# Nanobody variants against rice phosphopantothenate--cysteine ligase 2

Target, phosphopantothenate--cysteine ligase 2 from Oryza sativa subsp. japonica: MAADPTTGGGEAESFFRAAPPLRDQDRVAGDLADFVARHSGSGGGGRLAGVVCVTSGGTTVPLEQRCVRYIDNFSSGQRGAASTEYFLKAGYAVIFIYRRGSKQPYCRFLPEDSFLDLFELGEESDIQVPESHAAVVKTAIRNYRKAIDEGLLLKLPFTTIFEYLQLLQMVGTAMNCLGRQGMFYLAAAVSDFYVPWESMAKHKIESASGPLNMQLNQVPKMLFILRKQWAPSAFCVSFKLETDPDILLQKAEAALRKYGMNVVVANELANYKDVVVMVTSNGRTTVRRPSKEDDVEEQLIDLLVEMHSEHIMQLNQDVHKLT

Starting binder, a 119-residue nanobody (VHH): EVQLVESGGGVVQPGGSLRLSCAASGFTFNIHVLYWYRQAAGIERELIASINSEKTTKYVDSVKGRFTISRDNSENTMYLQMNSLRAEDTGLYYCATPYFKEGKWEDVWGQGTLVTVSS

This is the structural model for those sequences.
């Protein structure tokens, strides 16, 4: 049987068929359908700048079905969390697909290992936030509550590569109806290989048996499927991280052509917080933060929003020419 | 099996009222967004109202203030209260919900209930 391009090919179909069920799938689907419907171009809500799917954090590859051990493709989620904040500021609705335990929007500045430092006991054992933290905590709560209560932020958690790709399929196919108004901002660190669920040991693997041999399959080329089948009109942004600056831009340009991305954001590991290079069919644009206290994501998102606006207007120009 | 069944349609005079029901089975009702559509003769189906899991509602301008969508999660039933009915409200009324299965979004539809507004 030849791979069906409309269903994502034989490897992708095989991956999803063999994957464990997505936790809470019906609830996630309902929330997503409502979110997309709320922000589609019908009704009085048509002033939205766009809808973006941001992916953030890193996937795991379970080694056992009752997973005690896993391979982790680590990412703190800083880029995705910061970018989500700037997309929301720019008037986007955001679907945030994130690794459980990674950095969260509006929470990036809060202490991770010293969480109780945010609190103190006041008179009569009232719980209070110390004056030194009060402004940061108030701002974080206000911004987060506004985003959630106004229906502008939908958070979808994952841990495993299976959950990640199942969520991406659900979101990608749901966002197809948004056409050019949809954006994908694919900042998550996604595993290249996985252990097929049916091949996986049901229980903990014994260490006393000497070397561990295991079969790892390649994760299907989901960027290609997203661009070709799930949301072909969407504006797609992907990321490339390398240690060698001499080959970074070449690889970013190759990825741009291979997957049909609108933008590939090239990052060098040594300075990825300070500078990124946006690679497009029109050339390269370097984005630098002004100081260590600034986010490189602020200007990056401003530029992406501008490019996305032009992408949306391109359809209008084509329709005008036909008439 | 996922099912939606509409009821409550009928003949009513202009200015009258009618209450439609949509009984649901085969899925977790309380977490789904639910829709009312209508279809007049010769016209494509039109989304007219929605209600999400948190009971937030939306309406198309032509029915705002006249129609009220609601849900009873304990009875797995959605309602559409239609007041101040007009001749242009005549049509087949469907309930629907989006459903994701095997990598695809597929709306589940009822068979429809007919509303006729005539003098």
């Amino acid at each position: 049987m030849a791979a069906d391009p409309t269903t994502g090919g034989g490897e992708a179909e095989s991956f999803f068929r063999a994957a464990p069920p997505l936790r809470d799938q019906d609830r996630v689907a309902g929330d997503l359908a409502d979110f997309v419907a709320r922000h589609s171009g019908s009704g009085g809500g048509g002033r939205l700048a766009g809808v973006v799917c941001v992916t953030s954090g890193g996937t795991t590859v379970p080694l056992e079905q009752r997973c005690v051990r896993y391979i982790d493709n680590f990412s703190s989620g800083q880029r995705g969390a910061a970018s989500t904040e700037y997309f929301l500021k720019a008037g986007y609705a955001v679907i945030f697909i994130y690794r459980r335990g990674s950095k969260q929007p509006y929470c990036r500045f809060l202490p991770e290992d010293s969480f109780l430092d945010l609190f103190e006991l006041g008179e009569e054992s009232d719980i209070q936030v110390p004056e030194s933290h009060a402004a940061v905590v108030k701002t974080a709560i206000r911004n987060y509550r506004k985003a959630i209560d106004e229906g502008l932020l939908l958070k979808l958690p994952f841990t495993t590569i299976f959950e990640y790709l199942q969520l991406l399929q659900m979101v990608g196919t749901a966002m197809n109806c948004l056409g050019r108004q949809g954006m994908f901002y694919l900042a998550a660190a996604v595993s290249d290989f996985y252990v097929p669920w049916e091949s996986m040991a049901k229980h903990k693997i014994e260490s006393a048996s000497g070397p561990l041999n295991m079969q790892l399959n390649q994760v299907p080329k989901m960027l290609f499927i997203l661009r070709k089948q799930w949301a072909p009109s969407a504006f797609c942004v992907s990321f490339k991280l390398e240690t060698d600056p001499d080959i970074l831009l070449q690889k970013a340009e190759a990825a741009l052509r291979k997957y049909g991305m609108n933008v590939v954001v090239a990052n060098e590991l040594a300075n990825y917080k300070d500078v990124v290079v946006m690679v497009t069919s029109n050339g390269r644009t370097t984005v630098r933060r002004p100081s260590k206290e600034d986010d490189v994501e602020e200007q990056l998102i401003d530029l992406l929003v501008e490019m996305h606006s032009e992408h949306i207007m391109q359809l209008n120009q084509d329709v005008h020419k036909l008439t | 099996e996922v099912q939606l069944v509409e009821s409550g349609g009928g003949v009513v005079q202009p200015g009258g009222s009618l209450r439609l029901s949509c009984a649901a089975s085969g899925f977790t009702f309380n977490i789904h967004v639910l829709y009312w559509y209508r279809q007049a003769a010769g016209i494509e189906r039109e989304l007219i109202a929605s209600i999400n899991s948190e009971k937030t509602t939306k309406y198309v301008d032509s029915v705002k203030g006249r129609f009220t969508i609601s849900r009873d999660n304990s009875e797995n039933t959605m309602y559409l209260q239609m007041n101040s009915l007009r001749a242009e409200d005549t049509g087949l009324y469907y309930c629907a919900t989006p459903y994701f299965k095997e990598g695809k979004w597929e709306d589940v539809w009822g068979q429809g209930t007919l509303v006729t507004v005539s003098s």

The site lay mainly on two helical stretches of the target, Gln25 to Arg38 and Gln169 to Ala174. In the starting model, binder loops CDR1 and CDR2 met the first, highly charged stretch, while binder Trp105 in CDR3 packed against both. Residues are numbered sequentially along each chain, not by an antibody scheme. All structures and binding outcomes here were computed, and none came from an assay.

1. Scoring Asn52Phe + Phe100Trp suggested far better binding than the starting sequence. In CDR2, Asn52 had hydrogen-bonded to target Asp34; Phe52 gave up that bond and lay against target Asp34, Ala37 and Arg38. In CDR3, Trp100 lost a backbone hydrogen bond to target Gln25 but extended the packing from target Met170 to Gln25, Ala29 and Gln169. Both larger side chains probably buried more surface, although their contributions could not be separated. This design became the parent sequence, the basis for further changes.

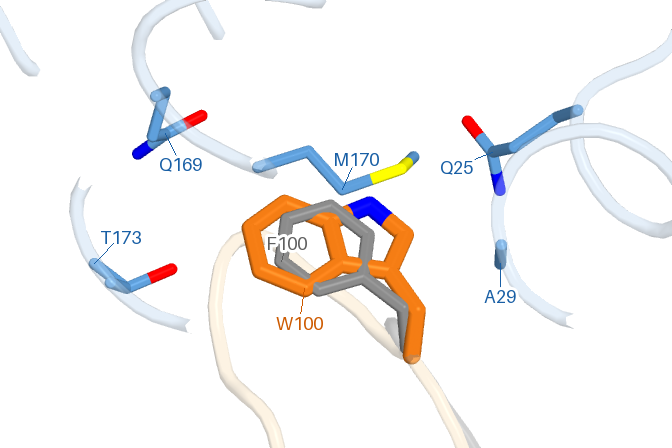
Phe100Trp beside target Gln25, Ala29, Gln169, Met170 and Thr173, with the old side chain gray, the new one orange and target residues blue. These views use one predicted model apiece and draw its polar contacts as dashes; the text follows the consensus of the predictions, so the two can differ.

2. Ile31Gln + Trp100Met in the binder was predicted to weaken binding greatly. In the parent sequence, Ile31 had rested on target Arg27 and Gly30, and Trp100 had spanned both helices. The variant could not be placed reliably, so its contacts were unknown. Replacing a broad ring with flexible methionine was a plausible cause, but Ile31Gln may also have contributed.

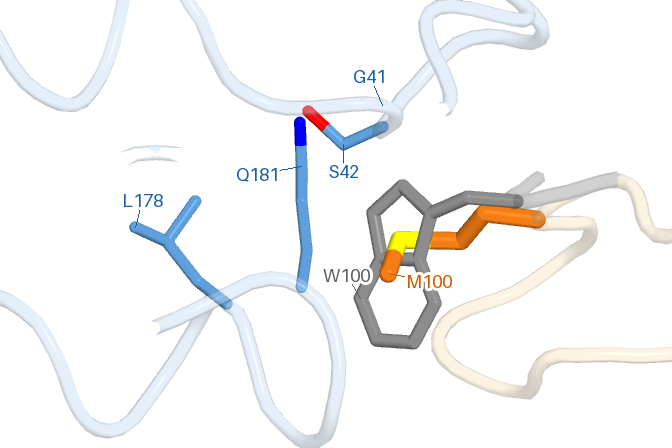
Trp100Met, with the old binder laid onto the new pose, near target Gly41, Ser42, Leu178 and Gln181.

3. The computed verdict on Thr56Asn + Trp100Phe was sharply reduced binding. Binder Thr56, in CDR2, had made no consistent contact with the target, which pointed to the smaller ring at binder position 100 as the likelier cause. No dependable pose was available to check this.

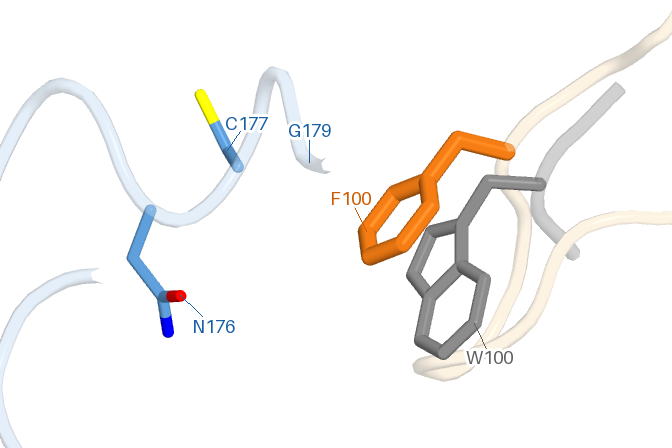
Trp100Phe, with the old binder overlaid on the new pose, near target Asn176, Cys177 and Gly179.

4. When Thr56Arg + Trp100Phe was introduced into the parent sequence, modelled binding was much weaker. The binder's placement was again uncertain. A long, positively charged side chain at binder position 56 did not appear to compensate for removing the tryptophan.

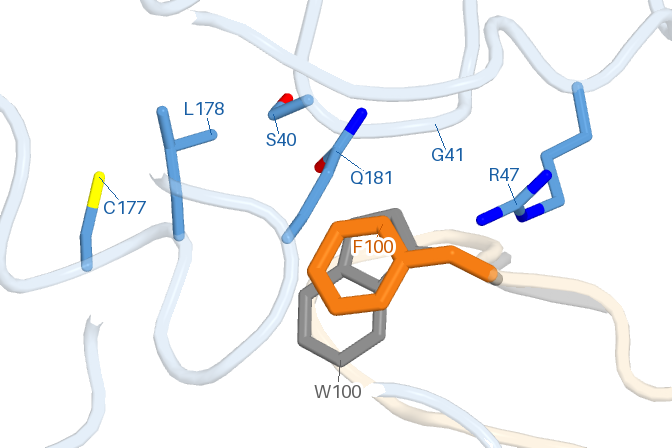
Trp100Phe, with the old binder superimposed on the new pose, among target residues including Ser40, Arg47, Cys177 and Leu178.

5. Thr56Ser + Trp100Phe was expected to render the binder far less able to bind than the parent sequence, and it yielded no trustworthy pose. Because serine closely resembles threonine, the shared Trp100Phe change was the simplest explanation for designs 3 to 5. It was never tested alone, however, and the starting binder had adopted a pose with Phe100, so a role for Thr56 remained possible.

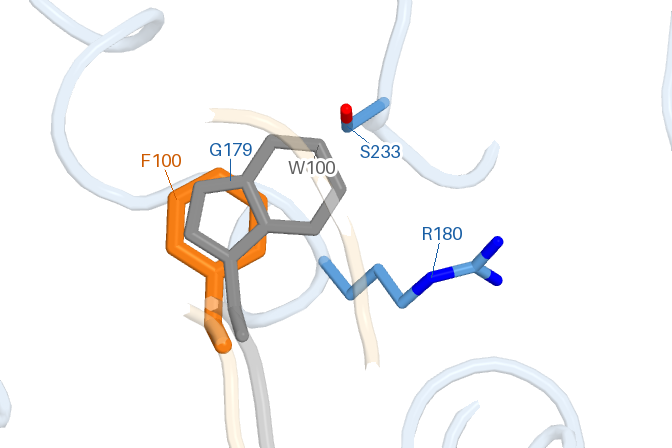
Trp100Phe, with the old binder laid onto the new pose, near target Gly179, Arg180 and Ser233.

6. Scoring Ile31Glu + His32Ser suggested much poorer binding. Both original CDR1 residues had touched target Gly30, and the variant's contacts could not be assigned with confidence. Glutamate may have been repelled by target Asp26, Asp31 and Asp34, while serine may have been too short to replace the histidine ring. Design 1 remained the parent sequence.

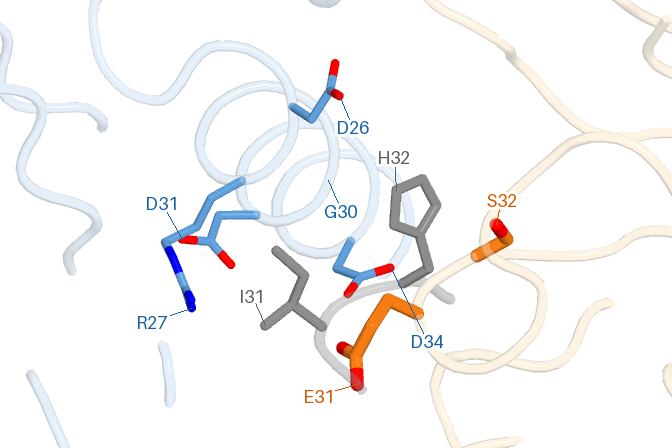
Ile31Glu + His32Ser with target Asp26, Arg27, Gly30, Asp31 and Asp34.

7. Ile31Arg + Ser53Arg strengthened predicted binding. Binder Arg31 kept the packing on target Arg27 and Gly30 and added a salt bridge to target Asp31, despite lying near the like charge of Arg27. Binder Arg53 also paired with Asp31; it lost serine's side-chain hydrogen bond to target Asp34 but kept the backbone one. Elsewhere, binder Thr28 gained hydrogen bonds to target Asp26. Positive charge appeared to suit this acidic patch, though neither change could be credited alone. Both were carried forward in the new parent sequence.

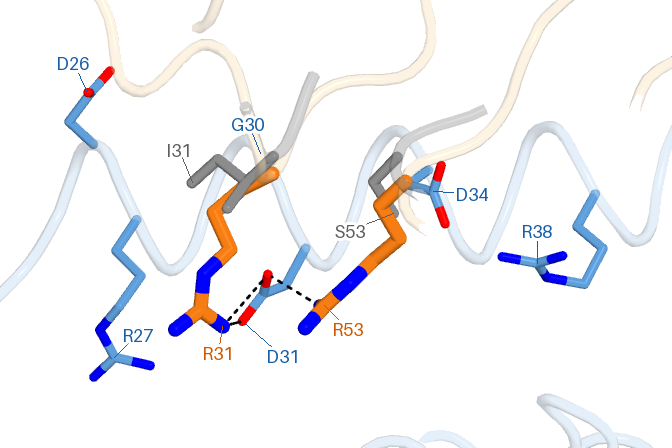
Ile31Arg + Ser53Arg with target Asp26, Arg27, Gly30, Asp31, Asp34 and Arg38.

8. The prediction for Arg53Tyr was reduced binding. Tyrosine preserved the backbone hydrogen bond and packing at target Asp34 and also reached target Arg38, but the salt bridge to target Asp31 was gone. Charge pairing therefore seemed more valuable here than added aromatic contact, and Arg53 was retained.

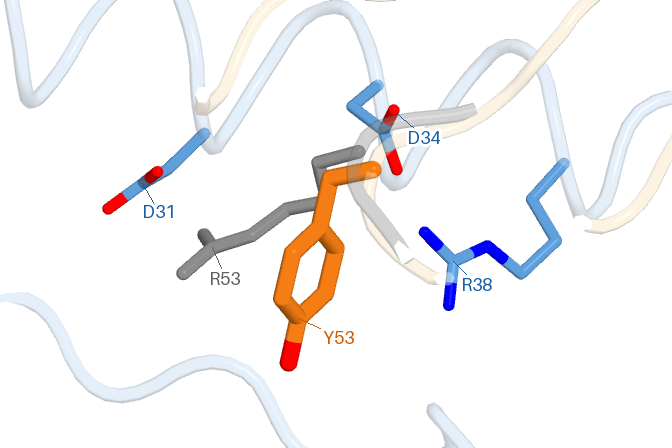
Arg53Tyr with target Asp31, Asp34 and Arg38.

9. When His32Trp was introduced into the parent sequence, computed binding was essentially unchanged. Histidine had touched only target Gly30, whereas tryptophan also covered target Asp26, Ala29 and Ala33. Binder Arg31 lost its contact with Gly30, but the contacts did not clearly explain why the wider coverage brought no gain. The change was not kept.

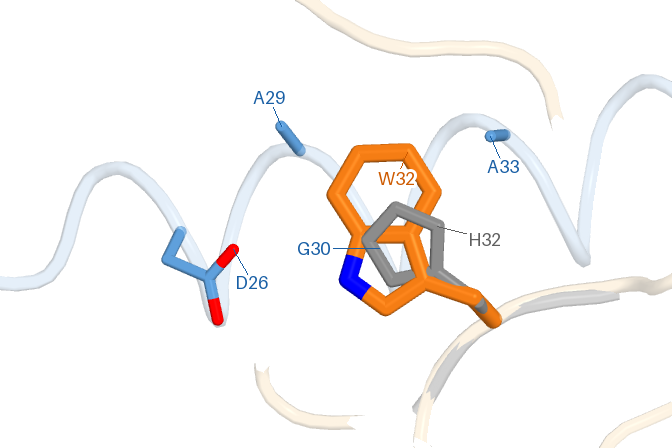
His32Trp with target Asp26, Ala29, Gly30 and Ala33.

10. His32Leu was expected to make the binder bind less well than the parent sequence. Unlike histidine, leucine had no lasting contact with the target. Binder Thr28 also lost its hydrogen bonds to target Asp26, and binder Arg31 left target Gly30. A flat ring may fit over this glycine better than a branched side chain does, helping to seat the rest of CDR1. The change was discarded.

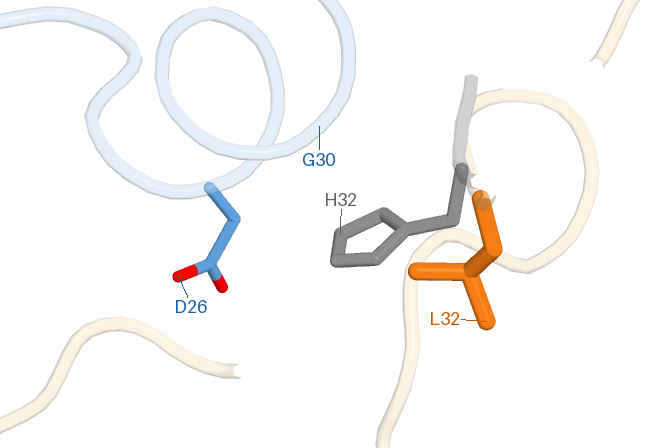
His32Leu with target Asp26 and Gly30.

11. Scoring His32Tyr suggested better binding. Tyrosine kept the contact with target Gly30, added packing on target Asp26 and Ala29, and hydrogen-bonded to both the side chain and backbone of Asp26. Since tryptophan had widened the packing without benefit, these hydrogen bonds were the likely source of the gain. This design became the parent sequence.

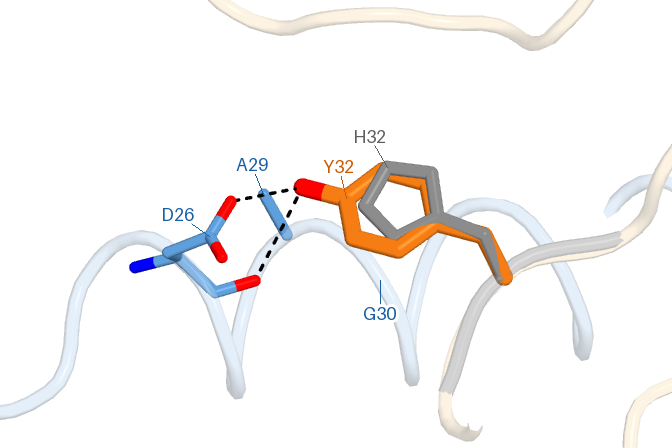
His32Tyr with target Asp26, Ala29 and Gly30.

12. Trp100Gln severely weakened predicted binding. Tryptophan had lain against target Gln25, Gln169 and Met170, and with glutamine no reliable pose emerged. This single change isolated the importance of binder position 100. A smaller, polar side chain probably could not replace the indole's broad surface, consistent with the losses in designs 2 to 5. Trp100 was retained.

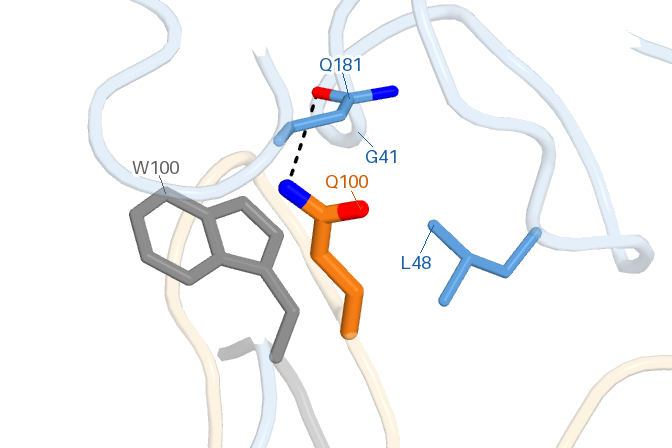
Trp100Gln, with the old binder overlaid on the new pose, near target Gly41, Leu48 and Gln181.

13. The computed verdict on Phe52Trp + Gly103His was roughly unchanged binding. Binder Trp52 covered target Asp34, Ala37 and Arg38 as phenylalanine had, and added a hydrogen bond to the Asp34 backbone. Binder Gly103 had only grazed target Gln169, whereas His103 hydrogen-bonded to it and reached target Phe16. Losses elsewhere, including the bond from binder Lys58 to the target Arg38 backbone, may have offset these additions. Neither change was kept.

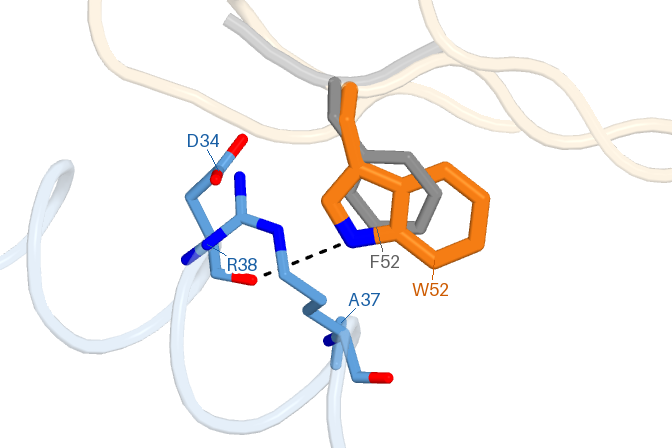
Phe52Trp with target Asp34, Ala37 and Arg38.

14. When Tyr32Leu + Glu54His was introduced into the parent sequence, modelled binding fell steeply. Leucine lost tyrosine's packing and hydrogen bonds, and binder Thr28 again lost its bonds to target Asp26. Binder Glu54 had formed a salt bridge with target Arg38 while sitting near the like charge of target Asp34; His54 only brushed Arg38. Design 10 implicated the leucine, but the lost salt bridge may have added to the cost. The parent sequence was kept.

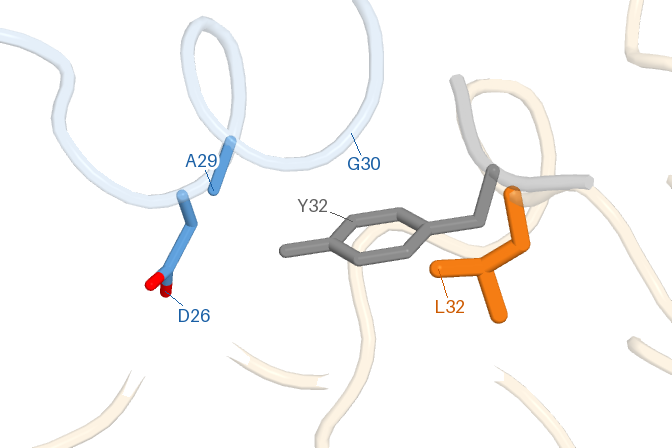
Tyr32Leu with target Asp26, Ala29 and Gly30.

Design 11 ranked best overall. It carried Ile31Arg + His32Tyr + Asn52Phe + Ser53Arg + Phe100Trp, had a confidently modelled interface, and was predicted to bind far better than the starting binder.

Final sequence: EVQLVESGGGVVQPGGSLRLSCAASGFTFNRYVLYWYRQAAGIERELIASIFREKTTKYVDSVKGRFTISRDNSENTMYLQMNSLRAEDTGLYYCATPYWKEGKWEDVWGQGTLVTVSS

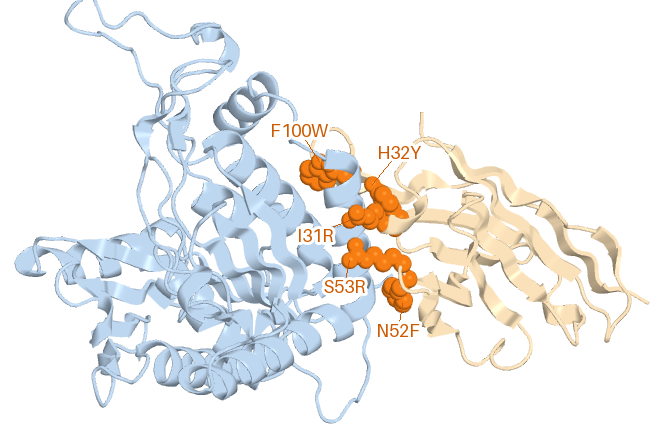
The whole final complex, with the target pale blue, the binder pale orange and side chains that differ from the start as orange spheres.

Overall, the predictions favored aromatic packing across both helices together with positive charge facing target Asp31. In CDR3, they favored tryptophan at position 100, against target Gln25, Gln169 and Met170; binder Trp105 also spanned the helices but was never varied. In CDR2, phenylalanine or tryptophan at position 52 suited the surface around target Ala37. Arginines at binder positions 31 and 53 supplied the salt bridges to Asp31. Binder position 32 did best with tyrosine, whose ring covered target Gly30 while it hydrogen-bonded to target Asp26.

The predictions disfavored smaller residues at binder position 100, leucine at 32 and tyrosine at 53. Glutamate at 31, serine at 32 and replacement of binder Glu54 or Thr56 also warranted caution, though each was seen only alongside another change. Extra bulk at binder positions 32, 52 and 103 added contacts but did not by itself improve predicted binding.